A glycine, the one residue with no side chain, sits beside small alanines on the target, an MmcQ-like protein from an unclassified Phycicoccus, and acidic residues lie nearby. The binder is a nanobody, and both chains are numbered sequentially. Every structure and outcome here is a computed prediction, and none comes from an experiment.

Target: MTGIEDVLRLGTELERSYPVHVRGRLKFRVGQIVYVAFSLDETIMGFAFPRDERAALVAGDPHTFSMPSASDLRFNWVHANLAALDPSEARELVVDAWRMVVPQKVSRAYDLTHPDGPG

Starting binder: QVQLVETGGGLVQPGGSLRLSCAASGFLSRRTGMGWARQVPGKGLEWVSYITRNGYADYQDSVKGRFTISRDNAKSTVYLQMNSLKPEDTAVYYCATARPGRWRSGYFDSWGQGTQVTVSS

The two are predicted to dock like this:
Amino acid sequence: MTGIEDVLRLGTELERSYPVHVRGRLKFRVGQIVYVAFSLDETIMGFAFPRDERAALVAGDPHTFSMPSASDLRFNWVHANLAALDPSEARELVVDAWRMVVPQKVSRAYDLTHPDGPG
Amino acid sequence: QVQLVETGGGLVQPGGSLRLSCAASGFLSRRTGMGWARQVPGKGLEWVSYITRNGYADYQDSVKGRFTISRDNAKSTVYLQMNSLKPEDTAVYYCATARPGRWRSGYFDSWGQGTQVTVSS
């Protein structure tokens, strides 16, 4: 499926990141923290995003982004429709979600080997 | 690389109006919007307003109802209509781009050179 294959490698290769399946849903974790999760049909990607900023993200492009379920509103979490993303956009969202769950030292080391610096 | 050029600043009396323009040239991704931040004397930079490529407009609370942001996609130009100006609106206004959803936190990627707006009797 477009989009999910473009981010699977990141879920395996980003430092401290590993993929798992929970009740059939693919997730990416650092330690015990899930920072990306896919719907069962792999059409929706949930990802870590600052909750204070997600309403603006959704309002700015509601075809692509949506609010999480009521039970997840307390978390730094938001949803994207994978079909509406280009592969490079999806990878940026995954890397930014991962930055939220690793130490700054790890995030900065990634920046040194990937010249598209932090946004 | 994007280049942003602001125009339209000046001196105006309280209650007056100004219209700022920002012309963009160079590379912009399809999701990149444009907006405005300002440097108020004695304070840091603060975001003012932002408009996305699909036309969603957002404003900081202190300017809602007085300022209107708009865009002309054919000219790659964004406008800020500033009405009912107050002395506290005095600042250098910068046109800027941000990643989606990140303008309220002030994480702007690119900036123009700025244009002075002075509101004084």
């Amino acid at each position: 499926m477009t989009g999910i294959e473009d981010v699977l490698r990141l879920g395996t290769e980003l430092e401290r990141s590993y993929p798992v399946h929970v009740r059939g849903r693919l997730k990416f974790r650092v330690g015990q923290i899930v920072y990306v999760a896919f719907s069962l049909d792999e059409t929706i990607m949930g990802f870590a995003f600052p909750r204070d900023e997600r309403a603006a993200l959704v309002a700015g492009d509601p075809h692509t982004f949506s609010m999480p379920s009521a039970s997840d509103l307390r978390f730094n979490w938001v949803h994207a429709n994978l079909a509406a993303l280009d592969p490079s956009e999806a990878r940026e969202l995954v890397v930014d979600a991962w930055r939220m769950v690793v130490p700054q030292k790890v995030s900065r080391a990634y920046d040194l080997t990937h010249p598209d610096g932090p946004g | 690389q994007v280049q942003l050029v602001e125009t339209g600043g000046g001196l105006v009396q309280p209650g007056g109006s100004l219209r700022l323009s920002c012309a963009a040239s160079g590379f912009l991704s399809r999701r990149t919007g444009m907006g405005w931040a300002r440097q108020v004397p004695g304070k840091g930079l603060e975001w003012v307003s932002y408009i996305t490529r699909n036309g969603y407009a957002d404003y900081q609370d202190s300017v809602k109802g007085r300022f209107t942001i708009s865009r002309d996609n054919a000219k790659s130009t964004v406008y800020l209509q500033m009405n009912s100006l107050k002395p506290e609106d005095t600042a250098v206004y910068y046109c800027a781009t941000a990643r989606p959803g990140r303008w309220r936190s002030g994480y702007f990627d690119s900036w123009g050179q700025g244009t002075q707006v002075t509101v004084s009797s």

Each variant is built on and compared with the incumbent, the best design so far. All replacements are in the binder.

Q: Binder Y56, in CDR2, rests against target A59 and G60. True or false: Y56→R is predicted to weaken binding?

A: True, and greatly. No reliable pose emerges. A flexible, charged arginine probably covers this flat patch less well than a ring.

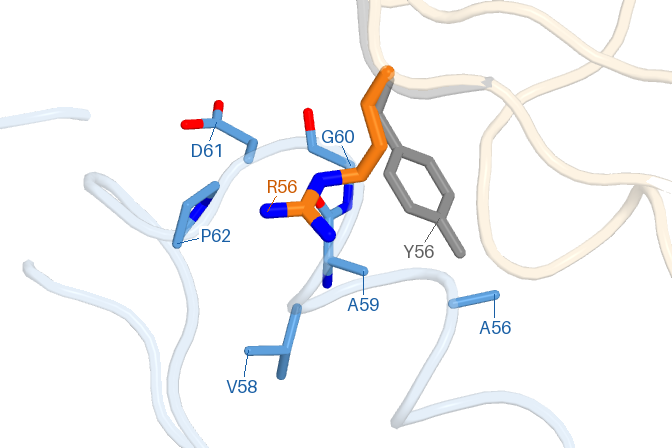
Y56→R overlaid on the earlier pose near target A59 and G60, with the old side chain gray, the new orange and target residues blue. These views use one predicted model apiece and draw its polar contacts as dashes; a bond that most other predictions lack is treated as absent in the text.

Q: Binder Y107, in CDR3, has no steady target contact. True or false: Y107→G costs some predicted binding?

A: False; predicted binding is retained. Glycine makes no steady contact either, though binder R102 now meets target P50. The ring seems dispensable, and the incumbent stays.

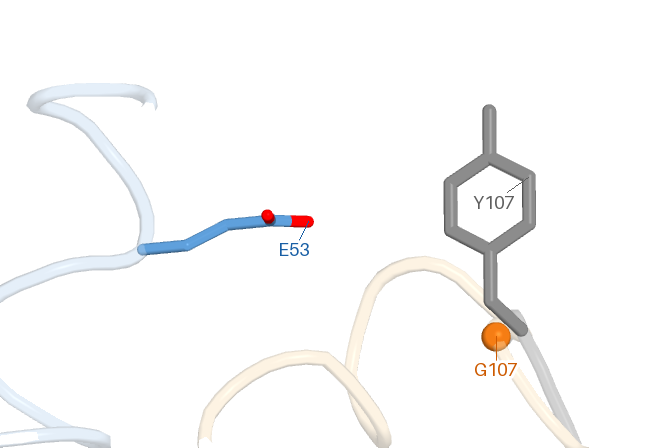
Y107→G near target E53.

Q: What is your verdict on Y56→N, at the binder's contact with target A59 and G60: help, hindrance or neither?

A: A large predicted hindrance, with no dependable pose. Asparagine likely offers too little nonpolar surface.

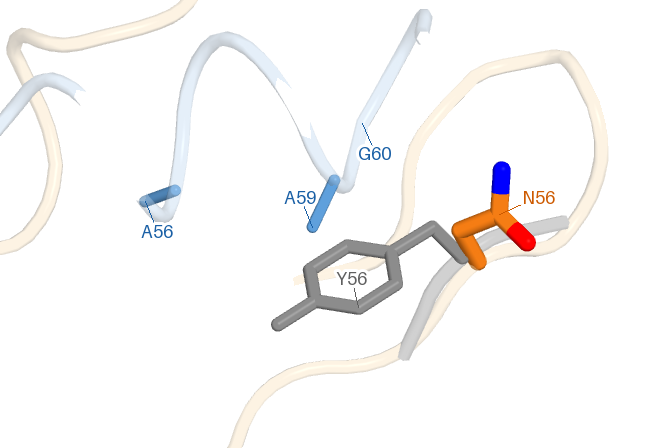
Y56→N on the earlier pose, near target A56, A59 and G60.

Q: Binder T52, in CDR2, touches target G60. Which bin takes T52→P: stronger, weaker or unchanged?

A: Much weaker, by prediction, and the pose is uncertain. Proline restricts the backbone and may distort this loop.

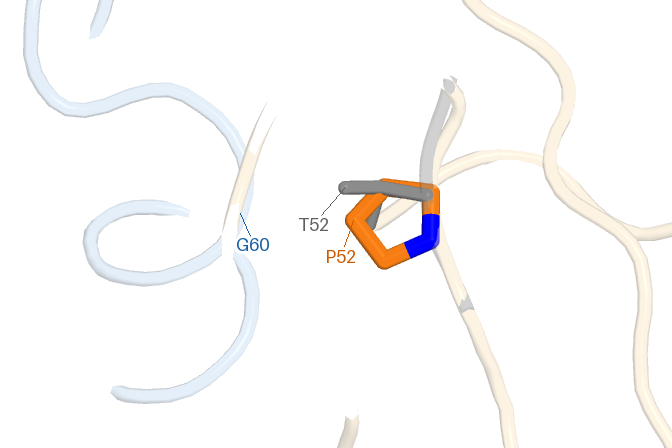
T52→P on the earlier pose, near target G60.

Q: Binder R31, in CDR1, forms salt bridges with target D61 and E89 and hydrogen bonds with T64 and A84. In CDR3, binder R99 pairs with target D96, while binder D109 has no steady partner. Does combining R31→K, R99→I and D109→P bind better or worse?

A: Far worse, the model predicts, and it cannot place the binder reliably. Disturbed salt bridges could be responsible, but no replacement can be singled out.

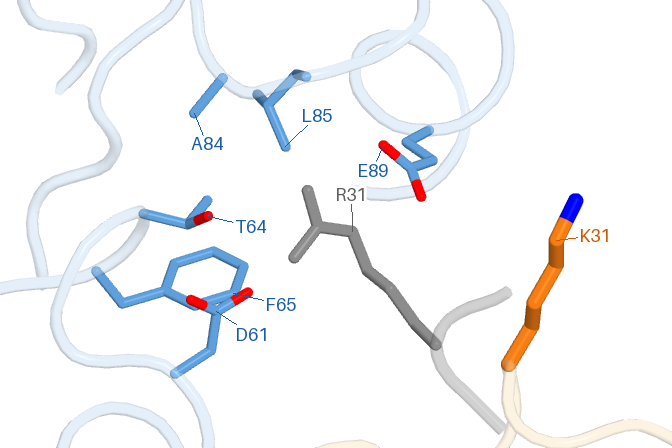
R31→K on the earlier pose, near target D61, T64 and E89.

Q: Binder R102, in CDR3, lies against target F49 and pairs with E53. True or false: R102→E makes a weaker predicted binder?

A: True, far weaker, with no trustworthy pose. A negative charge here is probably repelled by target E53.

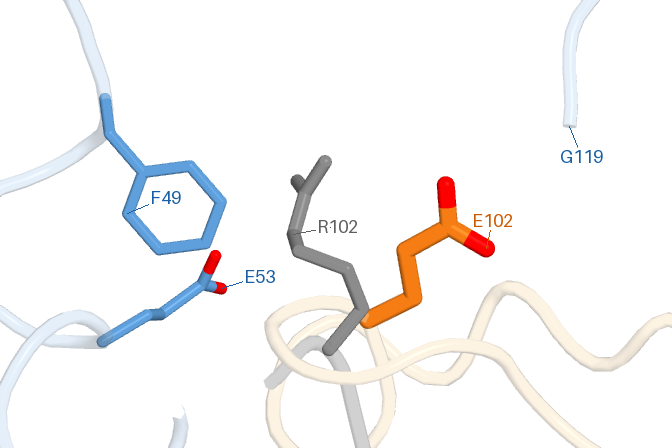
R102→E on the earlier pose, near target F49 and E53.

Q: Binder Y107 still lacks a steady partner. True or false: Y107→D sacrifices predicted binding?

A: False; the predicted gain is large, and this becomes the incumbent. The aspartate makes no steady contact, but the pose shifts. Binder R31 gains target F65, binder Y50 gains target A56, and binder N54 bonds to target A59's backbone. Binder R30 loses target A84 and D86, and R31 loses its bond to target T64. Since glycine brought no gain, aspartate itself may reshape CDR3, though the contacts do not show how.

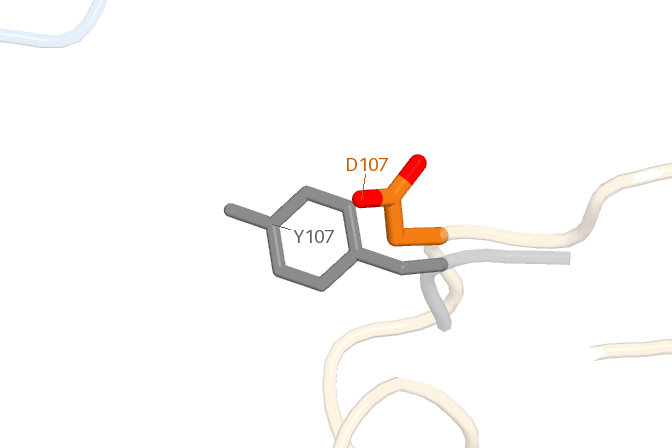
Y107→D, with the old binder laid onto the new pose and no target residue close enough to draw.

Q: Binder R30, in CDR1, pairs with target E89. Is R30→K a help, a hindrance or neither?

A: Neither, by prediction, so the incumbent stays. Lysine only grazes target D61, suggesting the old salt bridge contributes little.

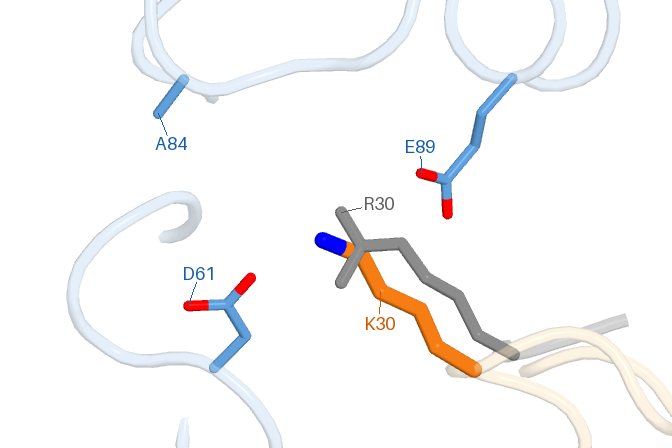
R30→K near target D61, A84 and E89.

Q: In CDR3, binder W103 bonds through its backbone to target E53, while D107 and F108 have no steady partners. Do W103→F, D107→T and F108→Y together sort as stronger, weaker or unchanged?

A: Weaker, in the model. The backbone bond survives, and binder R99 gains packing with target E92. Losing the helpful aspartate may matter, but this variant cannot isolate it.

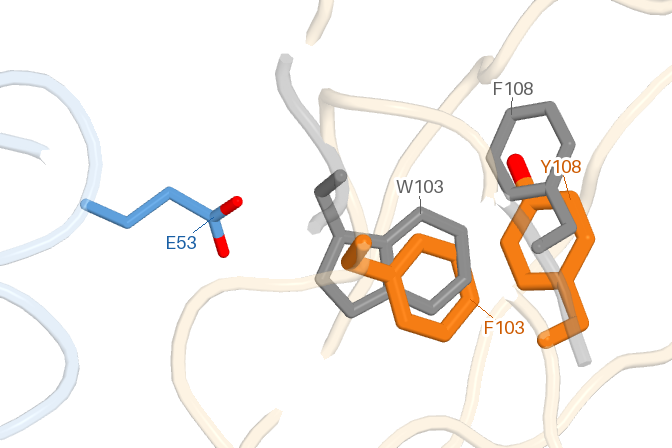
W103→F and F108→Y near target E53.

Q: Binder R31 engages target D61, E89 and F65; binder N54 bonds to the backbone of target A59 and G60; binder P100 lies on target F49 and L57. Do R31→P, N54→Y and P100→V together bind better or worse?

A: Far worse, as computed, without a credible pose. All three CDRs are disturbed at once, so the blame cannot be divided.

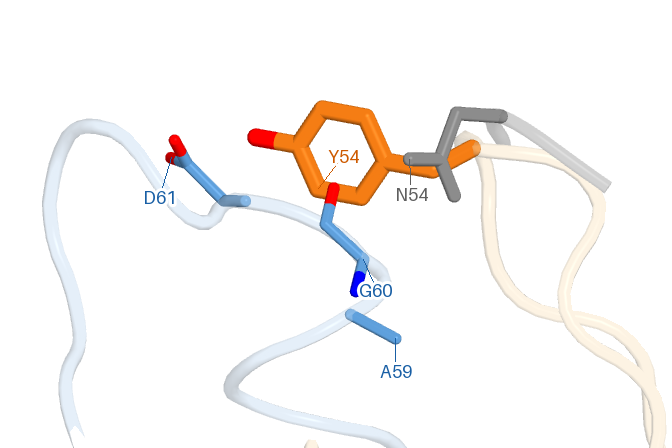
N54→Y on the earlier pose, near target A59, G60 and D61.

Q: Binder W103 holds target E53 through its backbone. True or false: W103→F alone weakens predicted binding?

A: True. Phenylalanine only brushes target E53. In this incumbent, the larger ring may help position the backbone for its bond.

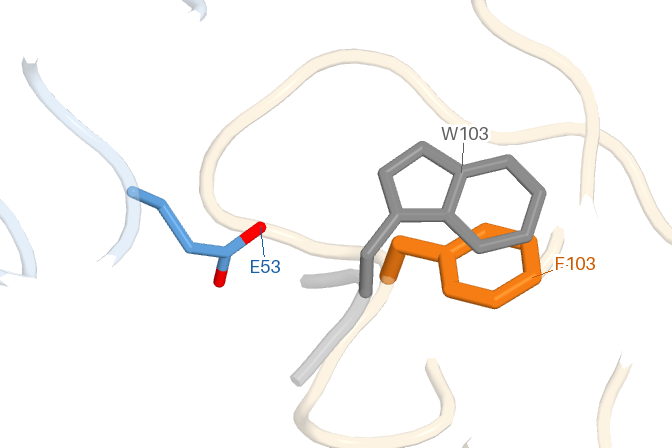
W103→F near target E53.

Q: Binder R53, in CDR2, has no steady partner. Binder R99 pairs with target E92 and D96. Binder R102 now pairs with target D96 and bonds to E53 through its backbone, but sits near the target's own positive R99. True or false: R53→Y, R99→K and R102→N together cost predicted binding?

A: False; it barely shifts, and the incumbent stays. Lysine keeps target D96, asparagine keeps the backbone bond, tyrosine finds no partner, and binder R31 regains target T64. Relieved repulsion may offset the lost salt bridges.

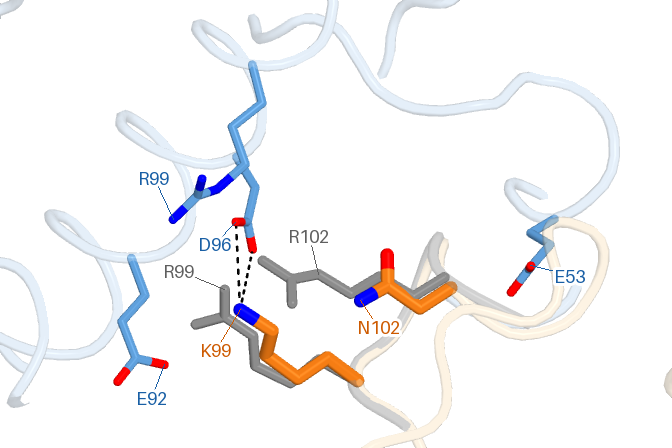
R99→K and R102→N near target E53, E92, D96 and R99.

Q: Binder Y56 now covers target A55, A56 and A59. What is your verdict on Y56→L?

A: A large predicted hindrance, leaving the pose unresolved. Being nonpolar is apparently insufficient, and the ring's flat shape may matter.

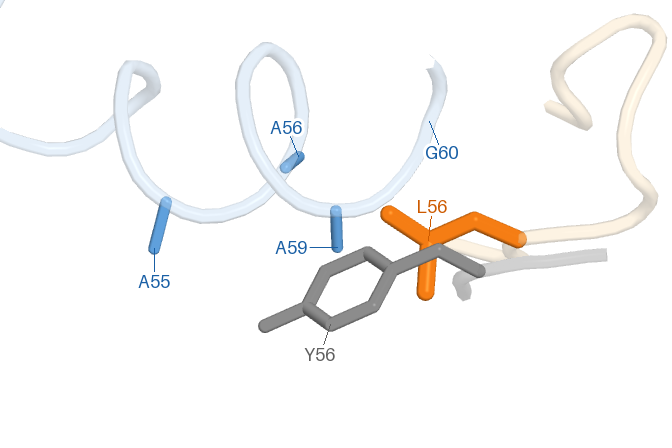
Y56→L near target A55, A56, A59 and G60.

Q: Binder R31 bridges target D61 and E89 and touches F65. Which bin takes R31→H: stronger, weaker or unchanged?

A: No predicted change, so arginine stays. Histidine hydrogen-bonds to both acids and keeps target F65, while binder R30 regains target A84's backbone. Hydrogen bonds can apparently stand in for these salt bridges.

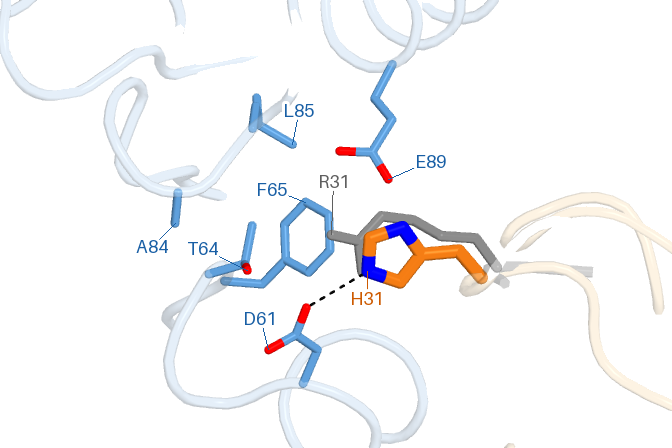
R31→H near target D61, F65 and E89.

Q: Binder G33, in CDR1, makes no steady contact. Does G33→L bind better or worse than the incumbent?

A: Better, by prediction, and it is carried forward. Leucine only skims target E53, but binder Y50 gains packing there, as does binder R99 on target E92. The added bulk may brace neighboring side chains.

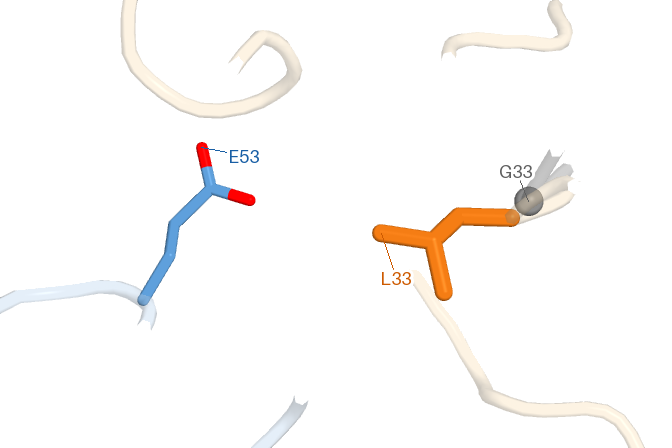
G33→L near target E53.

Q: Binder L28 in CDR1 and A57 in CDR2 lack steady partners, and W103 has its backbone bond to target E53. True or false: L28→I, A57→P and W103→F together weaken predicted binding?

A: False; it strengthens, and all three enter the incumbent. Isoleucine and proline make no steady contacts, phenylalanine keeps the bond, and binder R104 gains one to target D52's backbone. Packing is lost between binder Y56 and target A55, and between binder R99 and target E92. W103→F hurt on its own earlier, so context seems to matter, and no single replacement earns the credit.

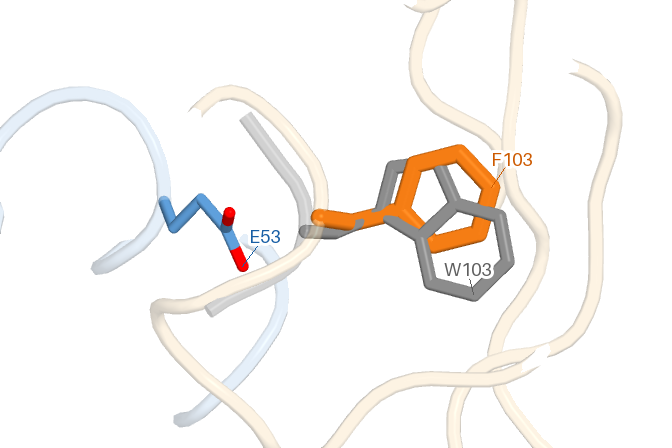
W103→F near target E53.

Q: Binder Y56 rests on target A56 and A59. True or false: Y56→S gives up predicted binding?

A: True, some is lost. Serine touches target A59 and bonds to its backbone, while binder R30 and R31 regain bonds to target A84 and T64. However, both serine and binder T52 lack the former contact with target A56. The new bonds seemingly cannot replace the ring's coverage.

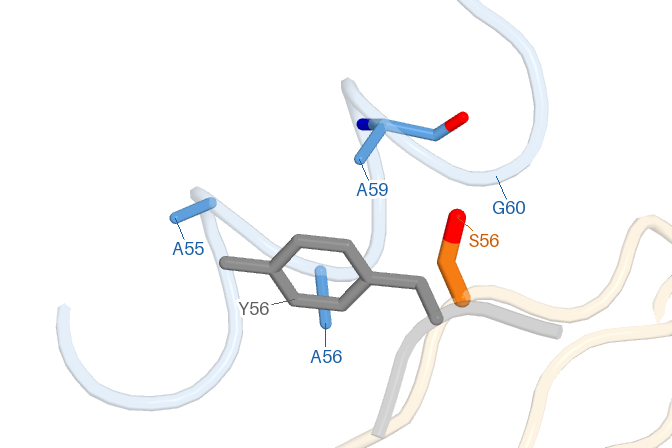
Y56→S near target A56, A59 and G60.

Q: Binder R31 engages target D61, E89 and F65; binder Y50, in CDR2, lies on target E53 and A56; binder Y56 covers target A56 and A59. Are R31→E, Y50→R and Y56→F together a help, a hindrance or neither?

A: A large predicted hindrance, with no settled pose. Glutamate facing two acids is a plausible cause, though it is not isolated.

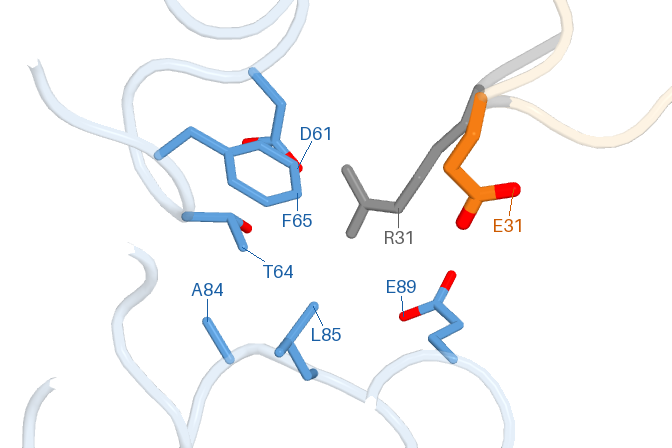
R31→E on the earlier pose, near target D61, F65 and E89.

Q: Starting from those same contacts, do R31→L, Y50→R and Y56→R together sort as stronger, weaker or unchanged?

A: Much weaker, as modelled, again without a reliable pose. Leucine cannot hydrogen-bond to the acids, and two rings disappear. Any of these changes could contribute.

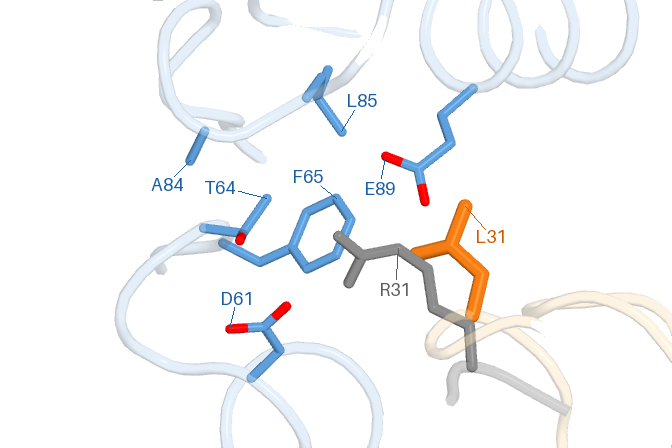
R31→L near target D61, F65 and E89.

The best design carries L28→I, G33→L, A57→P, W103→F and Y107→D. It has a confidently modelled interface and is predicted to bind far better than the start.

Final binder: QVQLVETGGGLVQPGGSLRLSCAASGFISRRTLMGWARQVPGKGLEWVSYITRNGYPDYQDSVKGRFTISRDNAKSTVYLQMNSLKPEDTAVYYCATARPGRFRSGDFDSWGQGTQVTVSS

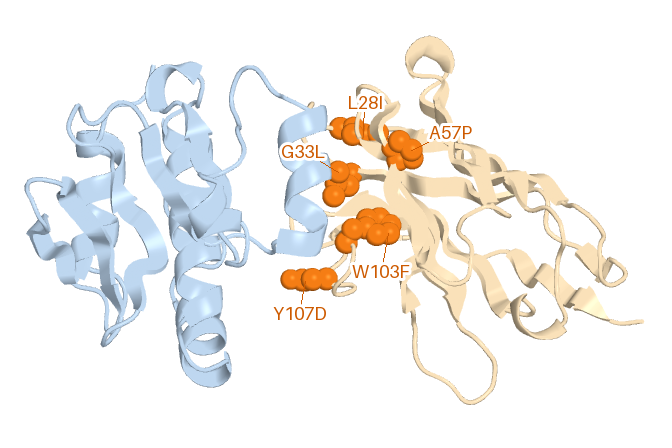
The final complex, with the target pale blue, the binder pale orange and changed side chains as orange spheres.

Against this target, the predictions favor covering its A56, A59 and G60 patch with binder Y56, supported by Y50, T52 and N54. Binder position 31 does well with arginine or histidine, which can donate hydrogen bonds to target D61 and E89 while touching F65. In CDR3, binder R99 supplies positive charge for target E92 and D96, P100 packs against target F49 and L57, and the backbone of positions 101 to 104 holds target E53. With little direct contact, aspartate at binder 107 and leucine at 33 also help.

The predictions disfavor arginine, asparagine, leucine or serine at binder 56, proline at 52 and glutamate at 102. Phenylalanine at 103 appears to suit only some backgrounds.